The target is a carboxymuconolactone decarboxylase-like domain-containing protein from Ktedonobacterales.

Target sequence: MHDQSPQSFQRLKDALLSGPGETSAALRQLLARQPDHLLRTPGESLDEALPAELKDYTTKVVTHAYKVMDQDVERLRAHGYTEQAIFEITVSVAFGAGDLCLTRGLAALEGATHAPEER

Starting minibinder: MIDRREIIELMKESIDDIYEIHKKIIIAVVKYRKSNPLNSDLADEAYGEVSGLLYNYADVIKVAERYFIKDN

The predicted pose of the binder on its target:
């Protein structure tokens, strides 16, 4: 993780994906992978391993976070998720989106400065 | 235990760093368009994808503060 990733992002990753939380580390890591799954190809669905009640929420956080409303959070509470768990779910998805942004941004920058040699 | 305020602080720091990369992409796209005015679609797609991800990442910070950080 010492290529061009910002130190702040590495600290975020360590705090979020390695530490103990209300959610399991495995769930948080799975959530962090979902932005890549969702945005790779039109019609791409979320990972089957993701709990069904989290699918709509995860999609909204990845694509239209500003549309998250009280009822979205209350729906997860009704499924038994605590406020802390919902926070952890939310920011784990966000971390995955940020990681994807870095990965694609750096790849795009490399492509724009190193045009393909062959046509 | 994951500390909500610490995570939000780290997210805010990381967004500044991601934004700096986004600015470099804008500069590179502008240079590419000047050199290749008829063939800029790939650069434009990359710019649009990163821009969308960055804005949504910023929106998640606002959502997290609204719903999970209580005034103390």
């Amino acid at each position: 993780m010492h290529d061009q990733s910002p130190q702040s992002f590495q600290r975020l990753k360590d705090a979020l994906l390695s530490g103990p939380g209300e959610t399991s580390a495995a769930l948080r890591q799975l959530l962090a992978r979902q932005p890549d799954h969702l945005l790779r190809t039109p019609g791409e669905s979320l990972d089957e391993a993701l709990p069904a009640e989290l699918k709509d929420y995860t999609t909204k956080v990845v694509t239209h976070a500003y549309k998250v409303m009280d009822q979205d959070v209350e729906r997860l509470r009704a499924h038994g998720y605590t406020e802390q768990a919902i926070f952890e779910i939310t920011v784990s998805v966000a971390f995955g989106a940020g990681d994807l942004c870095l990965t694609r941004g750096l790849a795009a920058l490399e492509g724009a400065t190193h045009a393909p040699e062959e046509r | 235990m994951i500390d909500r305020r610490e995570i939000i602080e780290l997210m805010k720091e990381s967004i500044d760093d991601i934004y700096e990369i986004h600015k470099k992409i804008i500069i590179a796209v502008v240079k590419y368009r000047k050199s290749n005015p008829l063939n800029s679609d790939l650069a434009d797609e990359a710019y649009g994808e990163v821009s969308g991800l960055l804005y949504n990442y910023a929106d998640v910070i606002k959502v997290a503060e609204r719903y999970f950080i209580k005034d103390n």

All structures and binding changes here are computed predictions, not laboratory measurements.

## Variant 1: I25Y/N56H

After I25Y/N56H, predicted affinity is lower. In the binder's first helix, Y25 trades the target's G105 for A108, L109 and A112. In the second, H56 keeps two of asparagine's hydrogen bonds, to the target backbone at V61 and V62, but loses A65. Either change could be responsible.

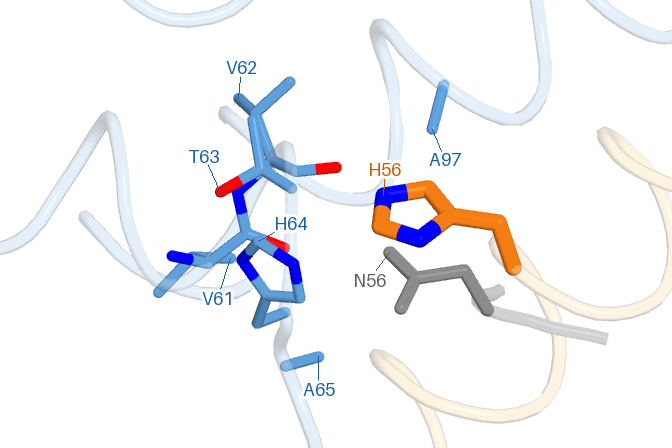
N56H near the target's V61, V62 and A65, with the old side chain gray, the new one orange and target residues blue. Throughout, dashed lines are the polar contacts of just the one model drawn; the description keeps to bonds found in a majority of the models.

## Variant 2: S14A/Y67I

Introduced into the binder, S14A/Y67I leaves predicted affinity about the same. A14 still touches the target's F9. I67 keeps hydrophobic contact with the target's V68, M69 and V73 but loses tyrosine's hydrogen bonds, which therefore look dispensable here. The parent sequence stays.

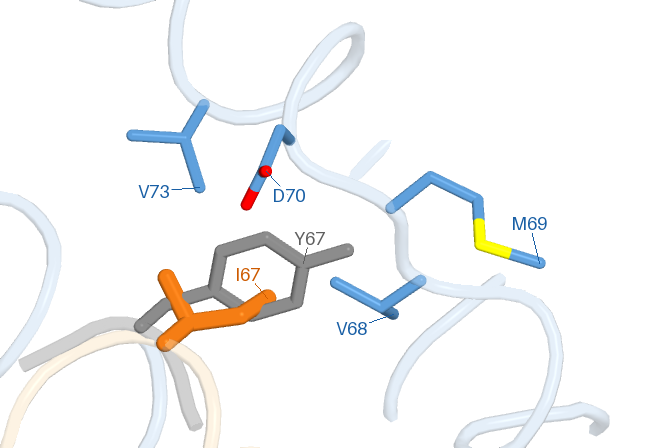
Y67I beside the target's V68, M69, D70 and V73.

## Variant 3: N56H/A64L

The predicted affinity conferred by N56H/A64L far exceeds the parent's. In the second helix, A64 hardly reaches the target, whereas L64 nestles against its F87, T90 and V91, plausibly filling a hydrophobic gap. H56 keeps one hydrogen bond, to the target's V61 backbone, and meets A94. Leucine is the tempting explanation, though it isn't isolated. This becomes the parent sequence.

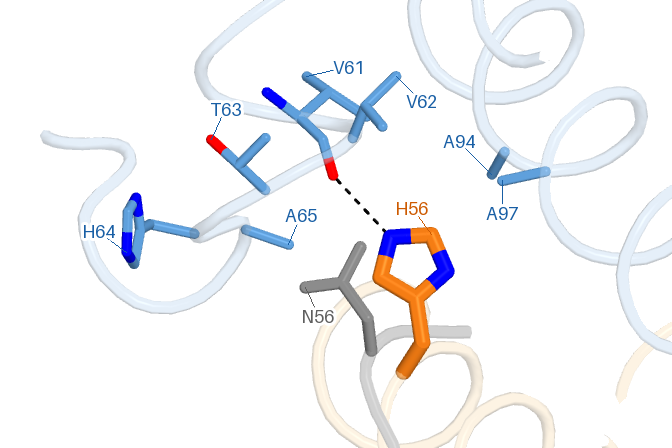
N56H near the target's V61, V62, A65 and A94.

## Variant 4: I25Y/Y67L

The takeaway for I25Y/Y67L is that predicted binding deteriorates sharply. Y25 adds the target's A108 to its L109 contact. L67 loses tyrosine's hydrogen bonds and, unlike the earlier isoleucine, the target's M69 and V73. That thinner packing may contribute.

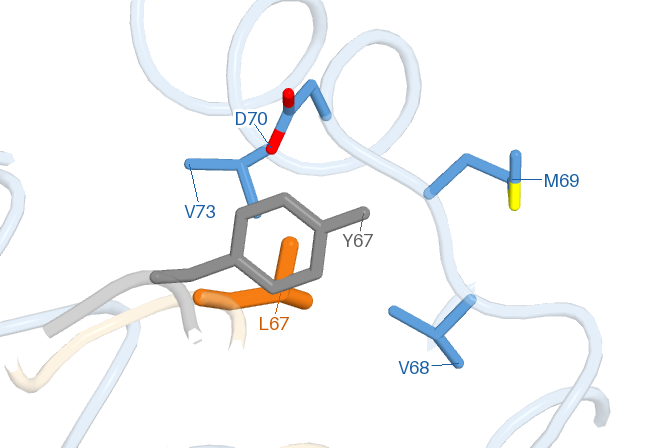
Y67L beside the target's V68, M69, D70 and V73.

## Variant 5: I25Y/A28E

With I25Y/A28E included, the binder is expected to fall far below the parent. Y25 still touches the target's L109, while E28 has no stable partner. The binder's L42 and E45 lose contact with the target's A108–A112 stretch, so the larger side chains may unsettle this end.

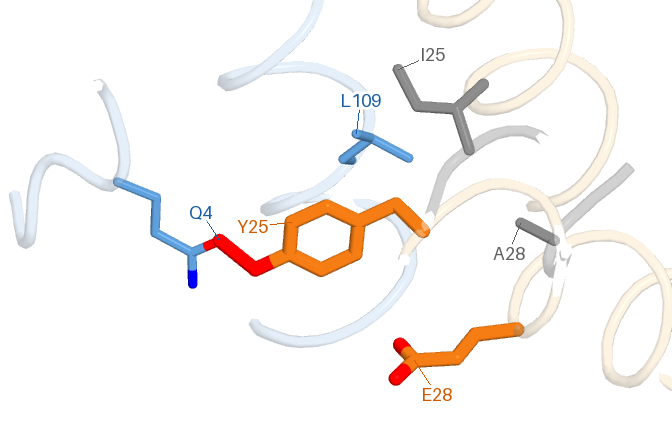
I25Y/A28E with the target's Q4 and L109.

## Variant 6: I2Y/E49Q

After I2Y/E49Q, modelled affinity is lower. In the binder's N-terminal loop, I2 lies against the target's L16, R28 and E88, and its backbone hydrogen-bonds to Q84. Y2 reaches only A15, and the binder's I7 loses contacts too. In the second helix, neutral Q49 stays beside the target's R104 but cannot keep the salt bridge.

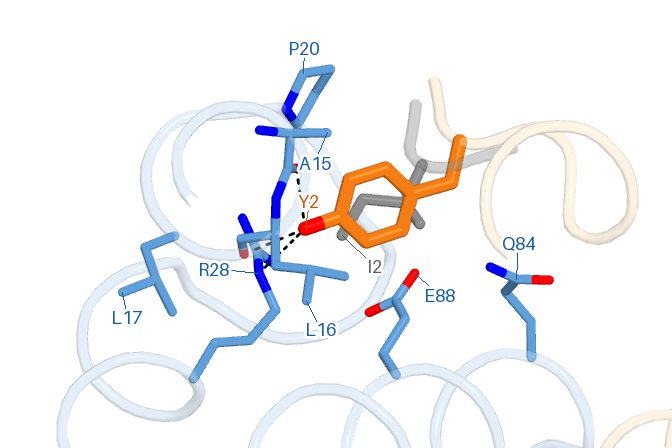
I2Y near the target's A15, L16, R28, Q84 and E88.

## Variant 7: I2L/L10F

Introduced into the binder, I2L/L10F severely compromises predicted affinity. L2 preserves isoleucine's contacts and adds a backbone hydrogen bond to the target's P20, while F10 adds the target's A15 to R11 and L12. The binder's I7 loses A15 and its S14 rearranges, but the contacts don't readily explain so large a drop.

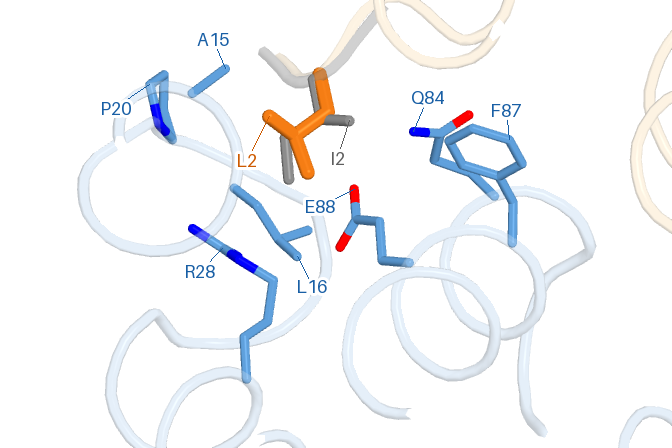
I2L near the target's L16, P20, R28, Q84 and E88.

## Variant 8: R4K/A46L

The predicted affinity conferred by R4K/A46L trails the parent's by far. Despite its charge, K4 loses arginine's salt bridge to the target's E83 and hydrogen bond to Q84. A46 fits against the target's G105, A108 and L109, whereas L46 touches only A108, suggesting that leucine is too big for this close helix pairing.

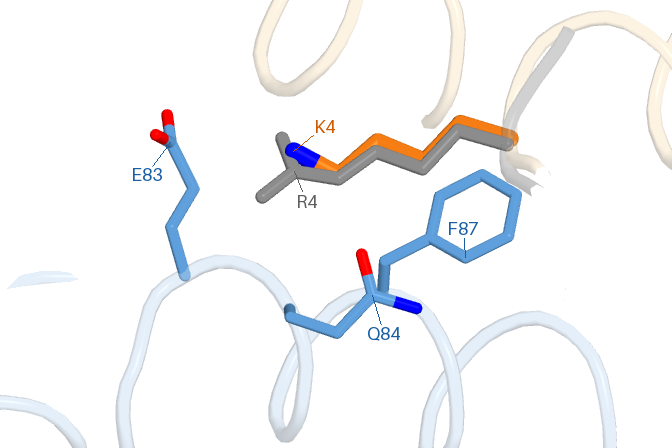
R4K beside the target's E83, Q84 and F87.

## Variant 9: R4Y/E49V

For R4Y/E49V, the takeaway is much weaker predicted binding. Y4 hydrogen-bonds to the target backbone at E83 and Q84, and V49 touches only the target's C101. The salt bridges to E83 and R104 both disappear, a plausible cost.

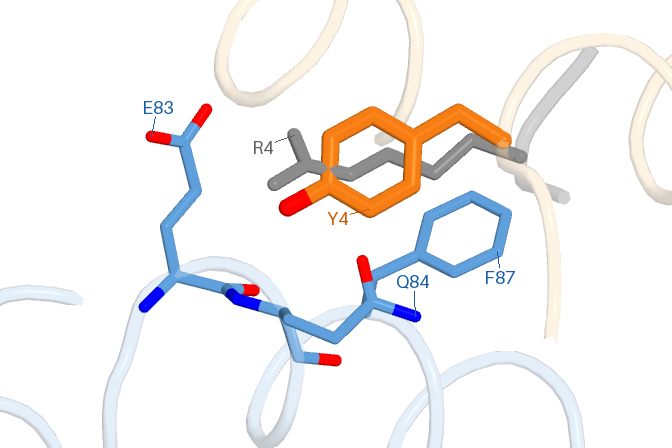
R4Y beside the target's E83, Q84 and F87.

## Variant 10: E13D/E45Y

With E13D/E45Y included, the binder is predicted to track the parent closely. The shorter D13 loses the salt bridge to the target's R11, while Y45 adds the target's R104 to its A108 contact. Either that bridge matters little or tyrosine compensates. Neither mutation is kept.

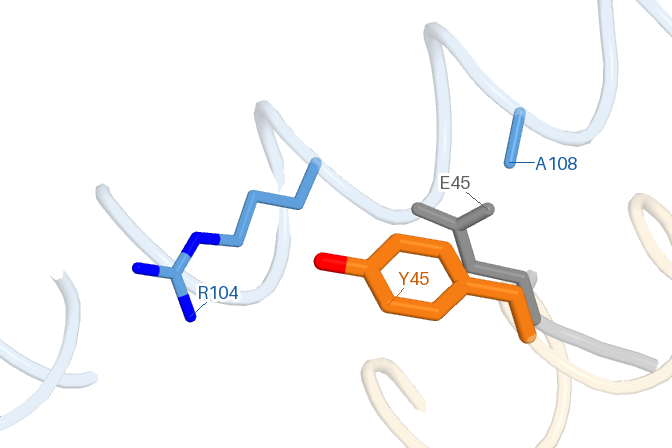
E45Y beside the target's R104 and A108.

## Variant 11: S14G/L42M

After S14G/L42M, predicted affinity is far lower. In this parent, S14 hydrogen-bonds to the target backbone at S8 and F9; glycine loses those bonds and may also loosen the first helix. M42 keeps the target's G111 but loses A112, as does the binder's N39 its hydrogen bond there.

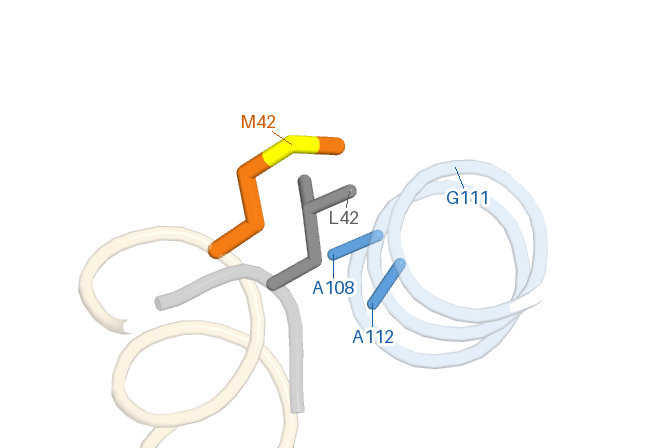
L42M near the target's A108, G111 and A112.

## Variant 12: I7L/E49T

Introduced into the binder, I7L/E49T greatly reduces modelled affinity. I7 sits among the target's L12, A15, L16, F87 and V91. Leucine, branched differently, misses A15 and L16, so shape may matter as much as hydrophobicity. T49 gives up the salt bridge to the target's R104 and finds no lasting replacement.

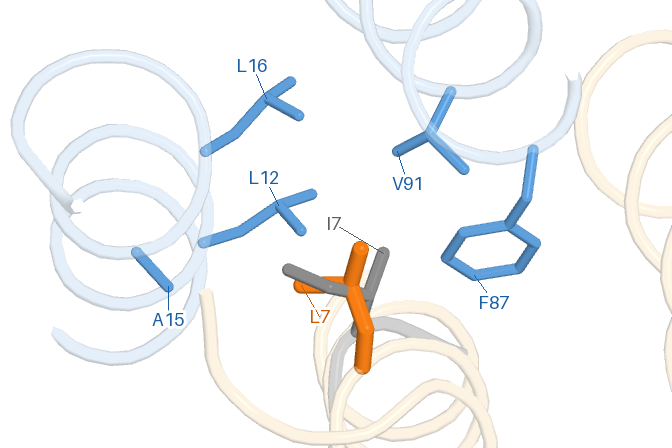
I7L among the target's L12, A15, L16, F87 and V91.

## Variant 13: E13L/F68I

The computed affinity conferred by E13L/F68I falls far short of the parent's. L13 loses the salt bridge to the target's R11, while I68 keeps the target's I86 and F87 but exchanges E83 for T90. Since variant 10 tolerates losing that bridge, suspicion leans toward the missing aromatic ring.

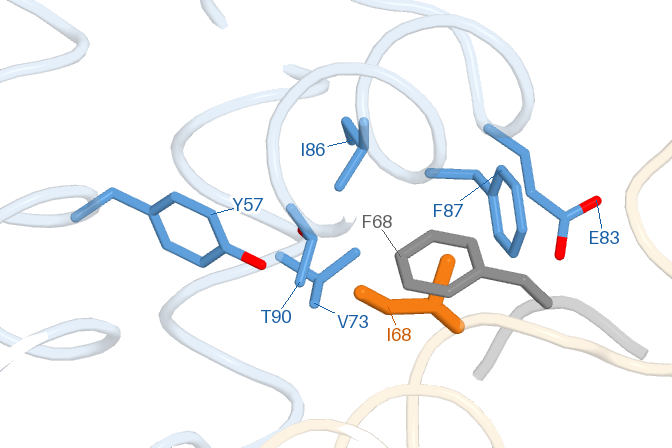
F68I near the target's E83, I86, F87 and T90.

## Variant 14: I2Y/L10M

The takeaway for I2Y/L10M is a steep decline in predicted binding. M10 keeps leucine's contacts with the target's R11 and L12. Y2 again touches only the target's A15, and the binder's I7 again loses L12, A15 and V91. The repetition suggests that tyrosine disturbs this hydrophobic cluster.

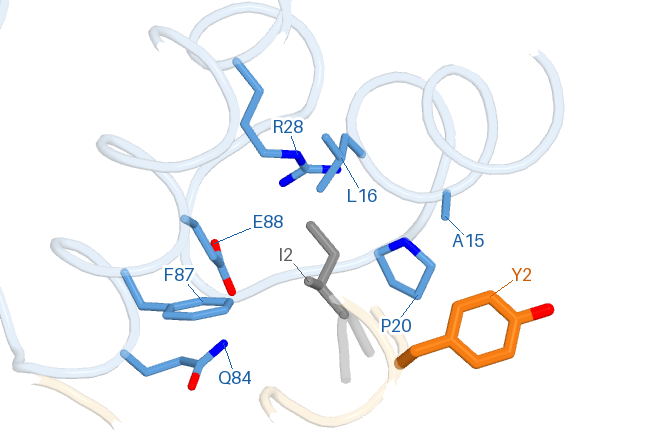
I2Y near the target's A15, L16, R28, Q84 and E88.

## Variant 15: M1Q/Y32T

With M1Q/Y32T included, the binder is expected to outbind the parent. M1 rests on the target's G21, whereas Q1 only grazes that loop. T32, in the first helix, keeps tyrosine's contact with the target's A112. Smaller or more polar groups may suit these edges, but the contacts don't explain the gain. This becomes the parent sequence.

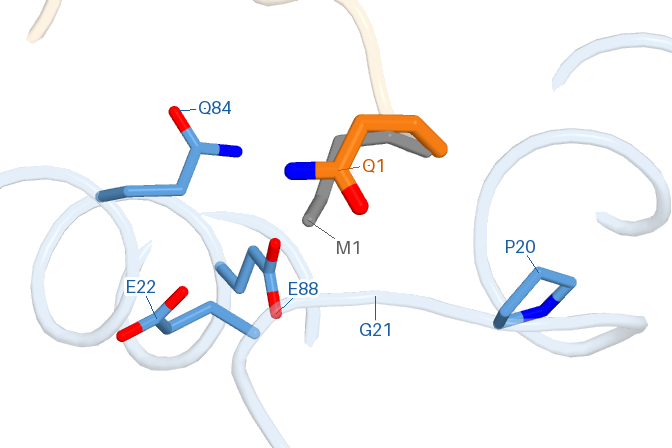
M1Q near the target's P20, G21, E22 and Q84.

## Variant 16: D17F/F68Y

After D17F/F68Y, predicted affinity is much lower. F17 still touches the target's P6 but loses aspartate's hydrogen bond to S8, and the binder's S14 loses its bond to the S8 backbone. Y68 keeps phenylalanine's contacts and gains the target's V73 and a hydrogen bond to the target's Y57. The disrupted polar network may be the cost, though a poorly accommodated hydroxyl could also contribute.

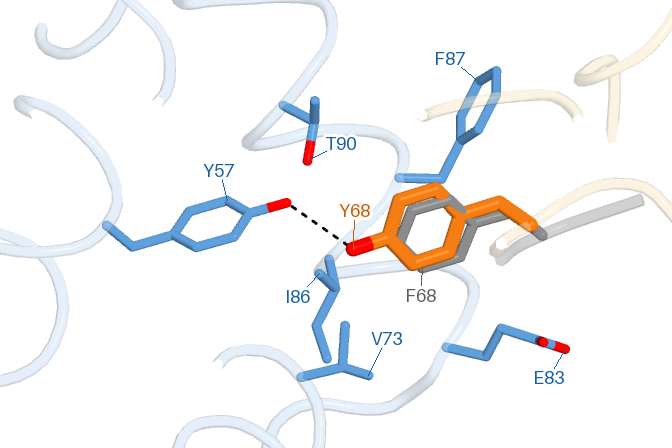
F68Y near the target's Y57, V73, E83, I86 and F87.

## Variant 17: H56N/L64A

Introduced into the binder, the reversion H56N/L64A sharply lowers predicted affinity. N56 regains its hydrogen bonds to the target backbone at V62 and A65, but A64 loses the target's T90 and V91. This supports the pair's value and suggests that packing here outweighs extra hydrogen bonds.

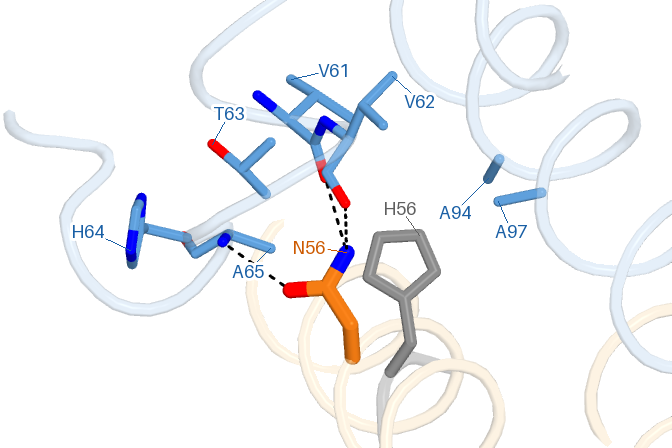
H56N near the target's V61, V62, A65 and A94.

## Variant 18: I25Y/E49Q

The predicted affinity conferred by I25Y/E49Q trails the parent's. Y25 adds the target's L106 to L109, and Q49 adds the target's C101 but loses the R104 salt bridge. Every variant with Y25 or without E49 fares worse, although neither change is ever tested alone.

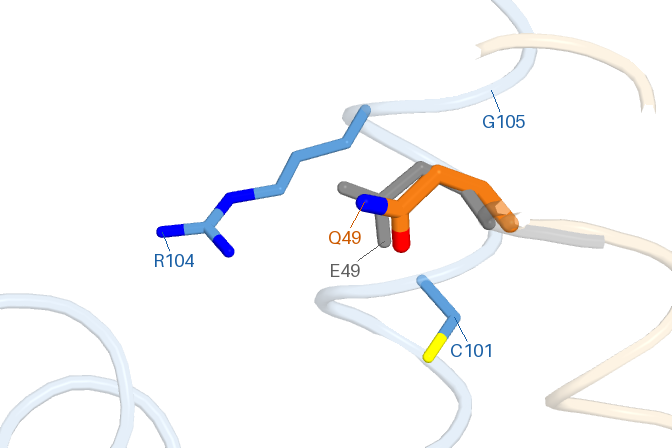
E49Q beside the target's C101, R104 and G105.

## What the target wants

The best design is variant 15, carrying M1Q/Y32T/N56H/A64L, with a confidently modelled interface and far better predicted binding than the start.

Final sequence: QIDRREIIELMKESIDDIYEIHKKIIIAVVKTRKSNPLNSDLADEAYGEVSGLLYHYADVIKVLERYFIKDN

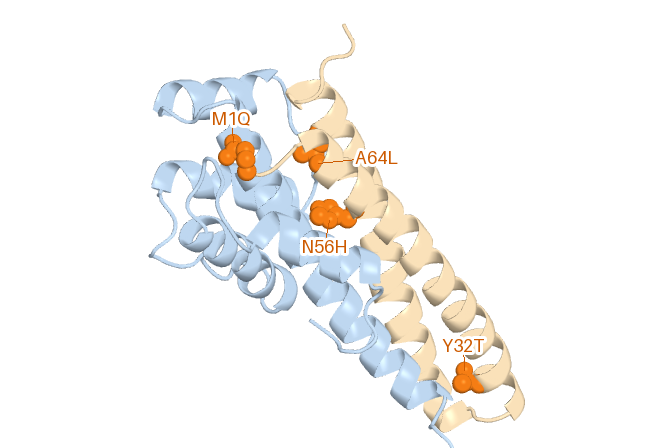
The final complex, with the target pale blue, the binder pale orange and the mutated side chains as orange spheres.

Because mutations come in pairs, individual preferences remain inferences. The predictions favor well-fitted hydrophobic side chains around the target's L12, L16, F87, T90 and V91: isoleucine at binder positions 2 and 7, leucine at 10 and 64, and phenylalanine at 68, with H56 accompanying L64. Along the target's G105–A112 helix, they favor a small A46 and the aliphatic I25 and L42.

Among polar contacts, they favor the binder's R4 against the target's E83, E49 against R104, and S14 and D17 near S8. The binder's Q1 and T32 help as a pair, while its E13 salt bridge and Y67 hydrogen bonds appear more negotiable. The predictions argue against tyrosine at binder positions 2 or 25, bulk at 46, glycine at 14, and losing the salt bridges at 4 and 49.